# Mutating a nanobody against an archaeal sulfur carrier

The surface this nanobody covers combines a helix bearing leucines and charged side chains, a neighbouring strand and nearby loops. It belongs to the target, an archaeal molybdopterin synthase sulfur carrier subunit.

Target sequence: MNIKIRAFGRYKDLMGKSEIKIKLKKGKTIWDVIDLLTEKYPILEKEKRFIIVSRNHTYASLETKLQDGDVITIFPPIVSGG

Starting binder: DVQLVESGGGVVQPGGSLRLSCVASGYPYSIDYGGWYRQAPGKEREKVAHIASKGYIGYADSAKGRFTISRDESKNTVYLQMNSLRPEDTAAYYCRAIGGYDLTPYWGQGTLVTVSS

A model of the two together, with the target as the first chain:
């Protein structure tokens, strides 16, 4: 299945793009996308649980199964000083 | 279609060395993340080593000091040099790659490493 990932803020800068495509096997979830992101960019591992995610412009749980054509948007967490 | 092909597995005695290779074919861009995982009989698959975006390298504790991961971007190939092999290193070794253009993950079919006297 084909999924689009949209990145905002420092995630856009890190990835060098605002939007990328990903091909996944059926039965994968939003958490599987987050796993891939932190695998490719290990600097994100410490904030993995705090990445803000929406699916097709709507909040969805990390356990939500992906469907073909889904657009997943990722935002950095709100950063407090220190 | 993208395919990852592992090679270099085999049977060696304890203390021996093997060099695993993972060649990506059918991918129009270079590999940005390459990793090696292994699965021993009756155990979960575990990461052994990775070389990530911007050249960040990591090793599992069991591999540190004995295994070295590297890549040749011109050949779209990731290597795992395994030295001082022990019987507990016996497993199927799998290559994992994530492309430099997207987040699409790939797995190889695996290559078997057996370390026994």

All structures and binding outcomes here are predictions, with no affinity measurements behind them. Numbering runs sequentially along each chain and follows no antibody scheme. Each mutant is made from the parent sequence, the best binder so far, and compared with it. Only improvements are carried forward.

## G58A

What does adding a methyl group in CDR2 do?

Result: Predicted affinity is essentially unchanged. Neither glycine nor alanine makes steady contact with the target here, and G58 stays.

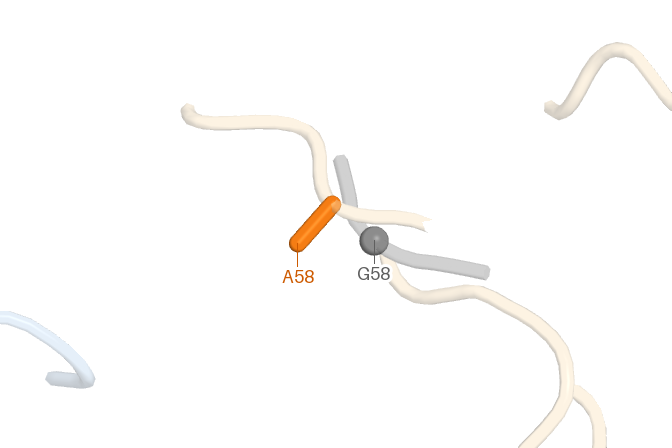
G58A, with the old side chain gray and the new one orange; target residues, blue in close-ups, are too distant to appear. Here and below, any dashes link polar atoms that lie close in one sampled model; a bond that most other predictions lack is treated as absent in the text.

## P105S

How does serine compare with proline in CDR3?

Result: P105S is predicted to weaken binding. Proline rests against the target's helical L36, while the mutant cannot be placed reliably. Serine may give up both that nonpolar contact and the ring's restraint on the loop.

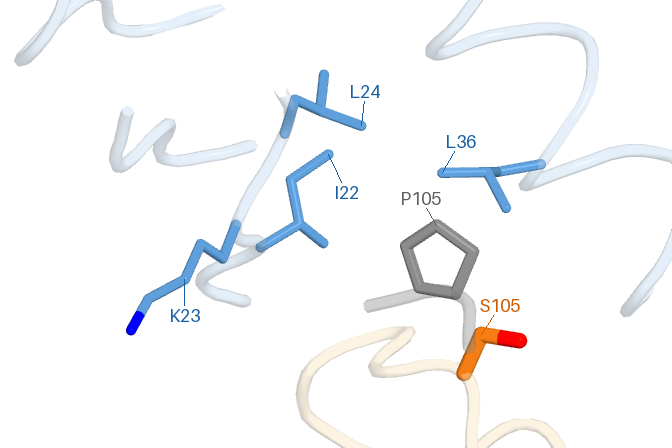
P105S with target I22, K23, L24 and L36.

## G55D and I98W

What follows from aspartate in CDR2 and tryptophan in CDR3?

Result: Predicted affinity is much higher, and this mutant becomes the parent sequence. I98 lies against target E39 and K40, and the larger W98 also reaches L36. Position 55 has no steady contact before or after.

Among other shifts, binder H50 meets target P42 and binder Y101 gains a backbone hydrogen bond with target K21, while binder Y33 loses its hydrogen bond to target E39. Wider coverage of the helix may help, but neither mutation is tested alone.

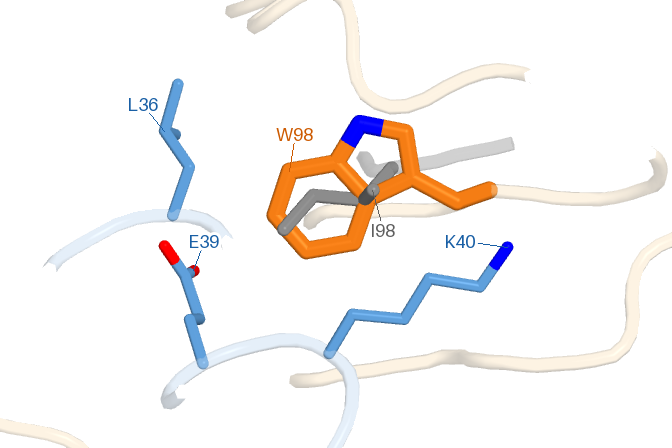
I98W with target L36, E39 and K40.

## Y33E and W98Y

What happens with glutamate in CDR1 and tyrosine in CDR3?

Result: The pair is predicted to weaken binding greatly. Both original rings lie against target E39 and K40, and Y33 hydrogen-bonds to the E39 backbone. The mutant has no dependable pose, so lost packing and repulsion from E39 are only possible causes.

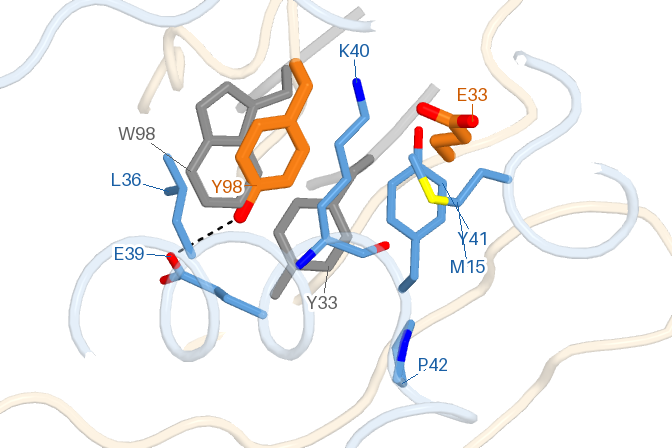
W98Y and Y33E with target L36, E39, K40 and their neighbours.

## G99E and T104W

How does CDR3 respond to two larger side chains?

Result: Predicted affinity is far lower. In the parent sequence, G99 grazes target K40, while T104 touches target K23 and hydrogen-bonds to its backbone. The mutant's placement is uncertain. Either mutation might disturb how the loop fits between helix and strand.

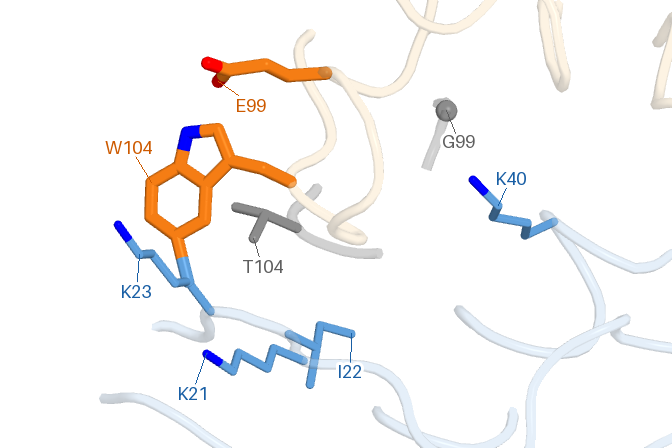
T104W and G99E with target K21, I22, K23 and K40.

## Y101E and L103W

What if CDR3 trades tyrosine for glutamate and leucine for tryptophan?

Result: Predicted affinity stays about level, so the parent sequence is kept. Like leucine, W103 contacts target I22, L36 and L37, but it exchanges K40 for I5. E101 loses tyrosine's contact with target K17, and both positions move their backbone hydrogen bonds from target K21 to K23. The loop seems to slide along the strand while keeping the hydrophobic patch covered.

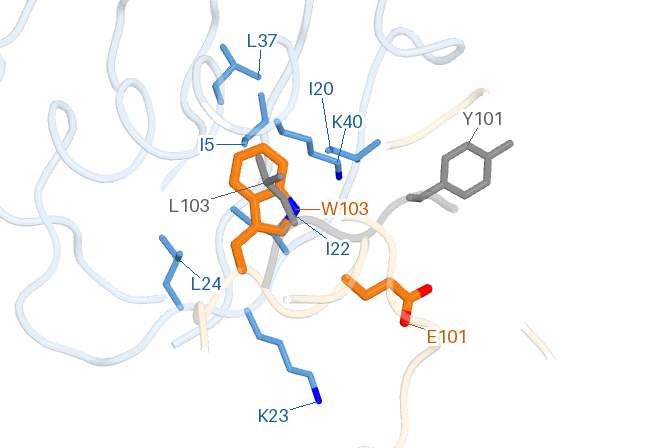
L103W and Y101E with target residues including I5, I22, K23 and L37.

## G100K

What does lysine do in place of a CDR3 glycine?

Result: G100K is predicted to strengthen binding and joins the parent sequence. Glycine only brushes target K17 and K40, and lysine only K40. However, the backbones of binder G99 and D102 gain hydrogen bonds to K40, and binder Y101 meets target G16. Lysine may favor a useful loop shape, outweighing losses that include binder D32's salt bridge to K40.

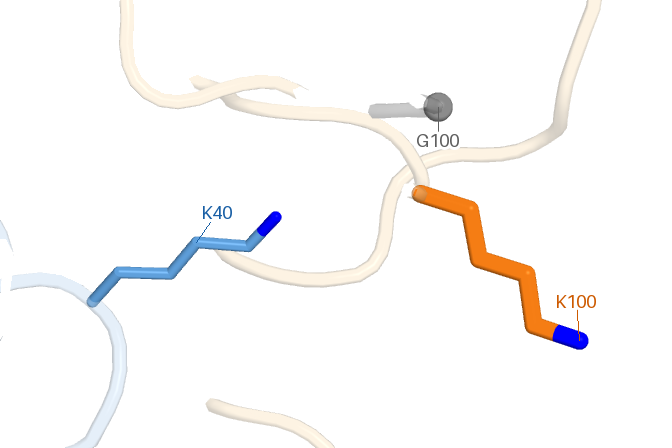
G100K with target K40.

## Y33S and Y101D

What comes of exchanging tyrosines in CDR1 and CDR3 for small polar residues?

Result: The mutant's predicted affinity is lower. S33 retains contact with target K40 but loses E39. D101 trades packing against target G16 and K17 for a K17 salt bridge and a backbone hydrogen bond with K21. These polar links may not repay the lost aromatic surface.

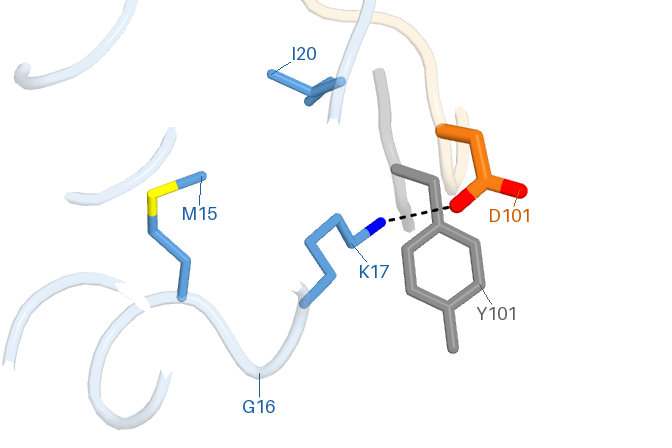
Y101D with target M15, G16, K17 and I20.

## Y56S and L103D

How do serine in CDR2 and aspartate in CDR3 fare?

Result: Together they are predicted to weaken binding sharply, and no reliable pose emerges. Y56 only skims target I43, whereas L103 sits among target I20, L36, L37 and K40. Burying a charge in that largely hydrophobic patch is the likelier cost, though it is not isolated.

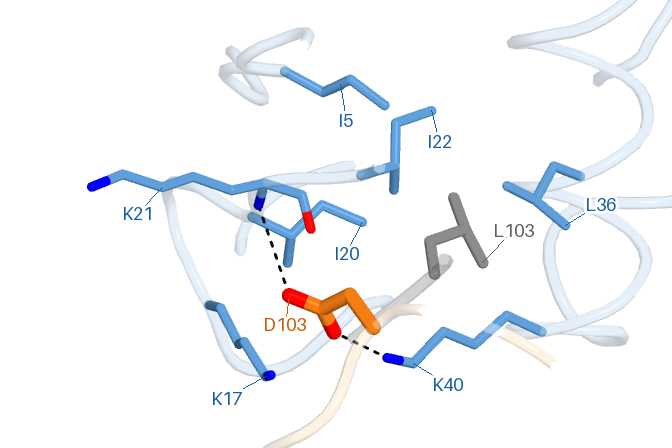
L103D with target residues including I20, I22, L36 and K40.

## K100I and Y101W

What is the effect of adjacent isoleucine and tryptophan in CDR3?

Result: Predicted affinity is much lower. Position 100 still makes only glancing contact. W101 keeps target K17, loses G16 and adds a backbone hydrogen bond with K21, while binder P105 leaves target L24. With other contacts gained, these changes do not explain so large a drop.

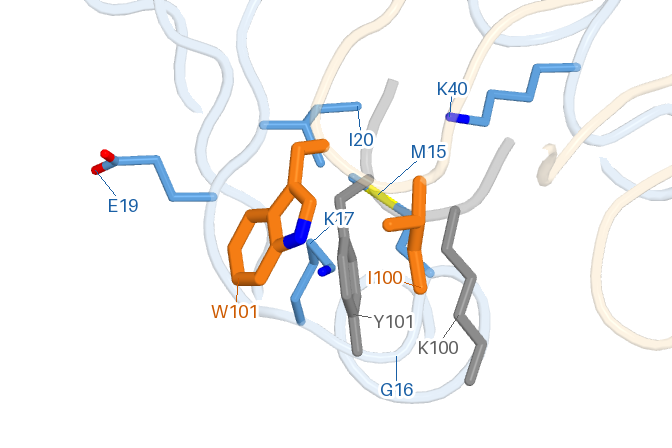
Y101W and K100I with target residues including G16, K17, I20 and K40.

## H50W

What does a larger ring do in CDR2?

Result: H50W is predicted to weaken binding substantially. Both rings lie against target P42, and binder D32 gains contact with target K40, so the contacts offer no explanation. Tryptophan might crowd the binder's own residues.

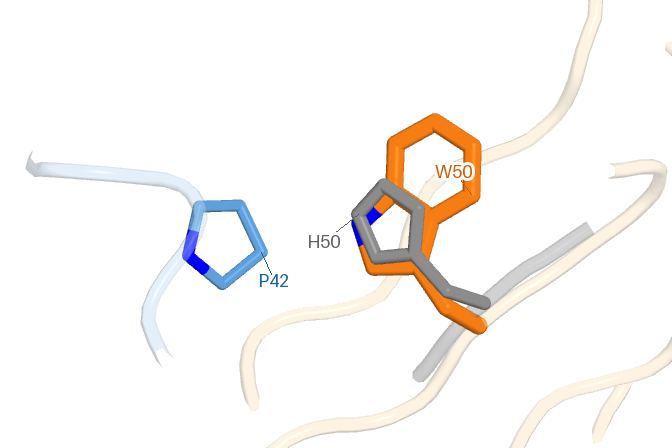
H50W with target P42.

## Y33V

How does valine compare with tyrosine in CDR1?

Result: With valine, predicted affinity is far lower. Tyrosine spans target E39 and K40, but valine reaches only K40. The binder shifts: its D32 gains salt bridges, but its Y37, A52 and W98 lose links to target E39, P42 and L36, respectively. The ring probably helps seat the binder on the helix.

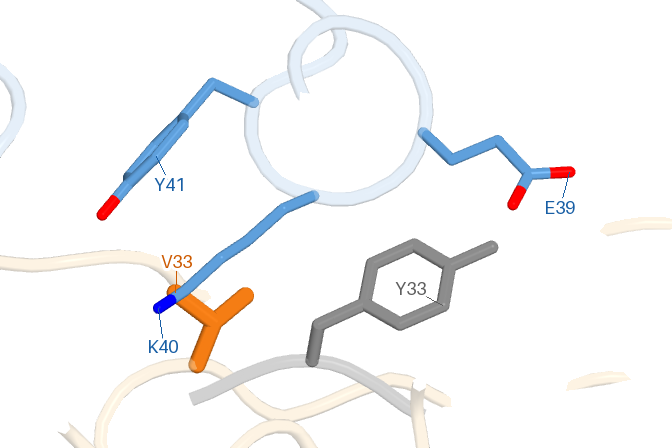
Y33V with target E39, K40 and Y41.

## K100P

What happens when proline replaces the CDR3 lysine?

Result: The mutation is predicted to weaken binding severely, leaving the pose unresolved. Lysine hardly touches target K40, so the cause may lie in the backbone. Proline restricts its angles and could prevent neighbouring residues from hydrogen-bonding to K40.

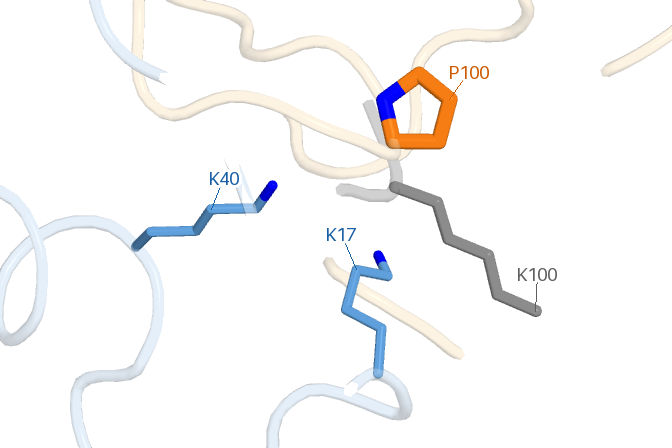
K100P with target K17 and K40.

## K54G and W98I

What follows from glycine in CDR2 and a return to isoleucine in CDR3?

Result: Predicted affinity is higher, and both mutations enter the parent sequence. Position 54 has no steady contact in either form. I98 keeps target K40 but gives up L36 and E39. Meanwhile, binder D32 regains its salt bridge to K40, and binder Y33 its hydrogen bond to E39.

These polar links may offset the lost packing, or glycine may relax CDR2. Credit cannot be divided, but tryptophan appears dispensable in this setting.

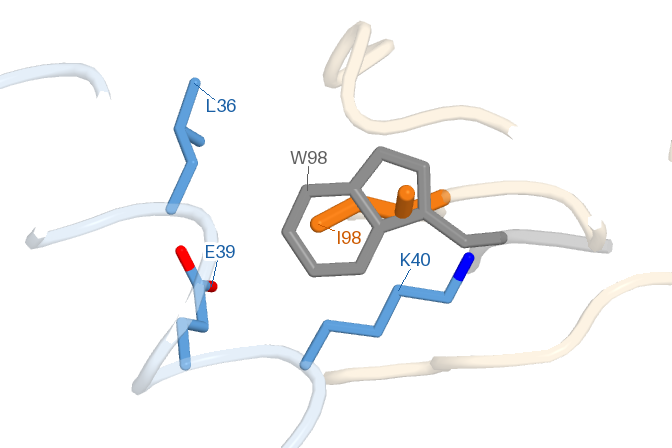
W98I with target L36, E39 and K40.

## R96V and Y101L

What do two aliphatic replacements do in CDR3?

Result: They are predicted to weaken binding greatly. L101 preserves tyrosine's contacts with target G16 and K17, but V96 loses arginine's salt bridge to target E39, and binder Y37 loses its hydrogen bond there. Disrupting this network is the likelier cause, even though binder K47 forms a new bridge to E39.

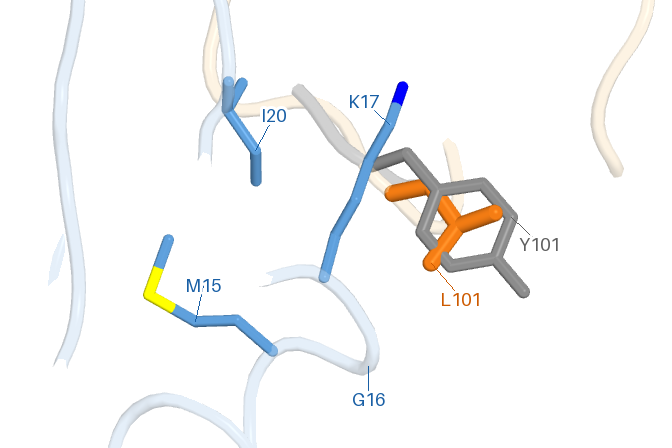
Y101L with target M15, G16, K17 and I20.

## Y33R and D102E

How do arginine in CDR1 and a longer acid in CDR3 fare?

Result: Predicted affinity is much lower, and the mutant has no trustworthy pose. Y33 lies against target E39 and K40 and hydrogen-bonds to E39, while D102 bonds to K40 through its backbone. Losing the ring would fit the other position 33 mutants, although D102E may contribute.

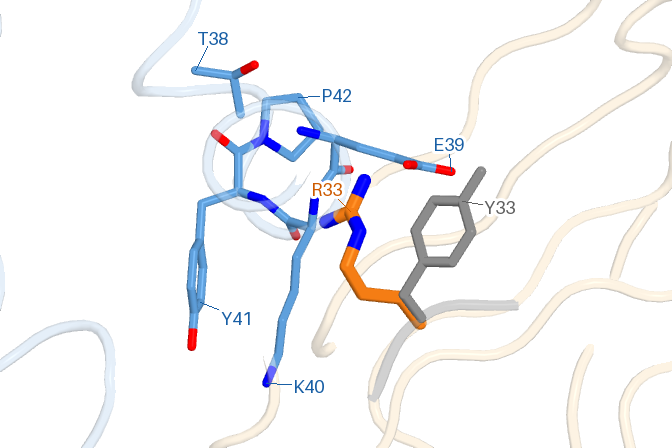
Y33R laid onto the parent sequence's pose, with target T38, E39, K40, Y41 and P42.

## T104W and P105M

What if the end of CDR3 carries tryptophan and methionine?

Result: This pair is predicted to weaken binding by a wide margin. T104 holds the strand at target K23, and P105 meets the helix at target L36. The mutant cannot be positioned with confidence, but added bulk or lost rigidity could unsettle both contacts.

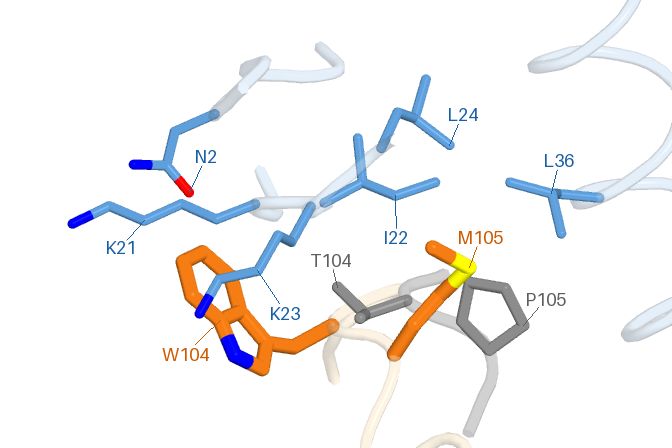
T104W and P105M with target residues including K23, L24 and L36.

## S53P and D102S

What is the effect of proline in CDR2 and serine in CDR3?

Result: Predicted affinity is about the same, and neither mutation is kept. P53 still touches target K40 and Y41 but loses serine's backbone hydrogen bond with K40. S102 preserves aspartate's backbone bond to K40, which may explain why the charge seems expendable.

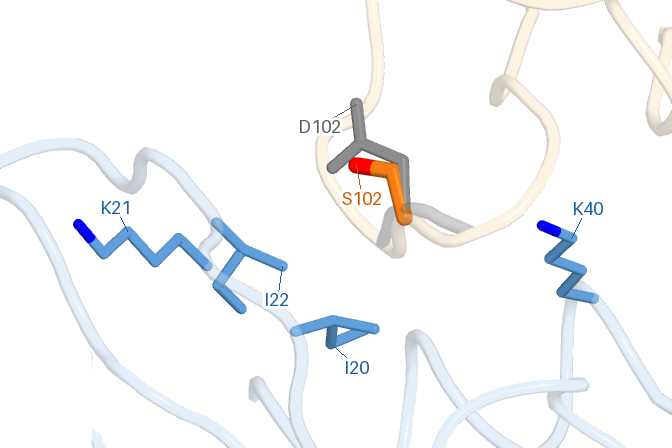
D102S with target I20, K21, I22 and K40.

## Which design comes out best?

The best design carries K54G, G55D and G100K, with position 98 back at isoleucine. Its predicted affinity is far higher than the starting binder's, and its interface is modelled with confidence. None of the three changed residues makes substantial target contact, so any benefit is probably indirect, through loop shape or charge.

Final binder: DVQLVESGGGVVQPGGSLRLSCVASGYPYSIDYGGWYRQAPGKEREKVAHIASGDYIGYADSAKGRFTISRDESKNTVYLQMNSLRPEDTAAYYCRAIGKYDLTPYWGQGTLVTVSS

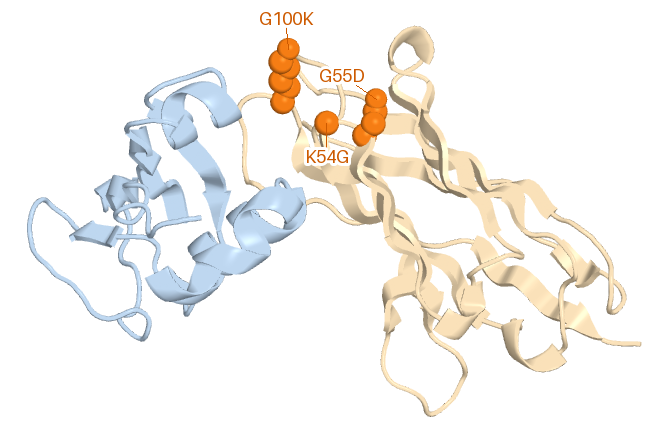
The final complex, with the target pale blue, the binder pale orange and side chains that differ from the start as orange spheres.

## What does this target want from a binder?

The predictions favor a binder that surrounds the target's E39 and K40. Binder R96, Y33 and Y37 give E39 a positive partner and hydrogen bonds. K40 receives a salt bridge from binder D32 and backbone hydrogen bonds from S53, G99 and D102. Tyrosine at 33 spans both target residues, and every mutant replacing it has lower predicted affinity.

Between helix and strand, the models favor a large hydrophobic side chain at binder position 103, followed by compact T104 and rigid P105. Lysine is the preferred residue among those tried at 100.

They disfavor valine at 33, tryptophan at 50, proline at 100 and serine at 105. Paired mutations also suggest, less directly, avoiding a negative charge at 103, tryptophan at 104 and the loss of arginine at 96.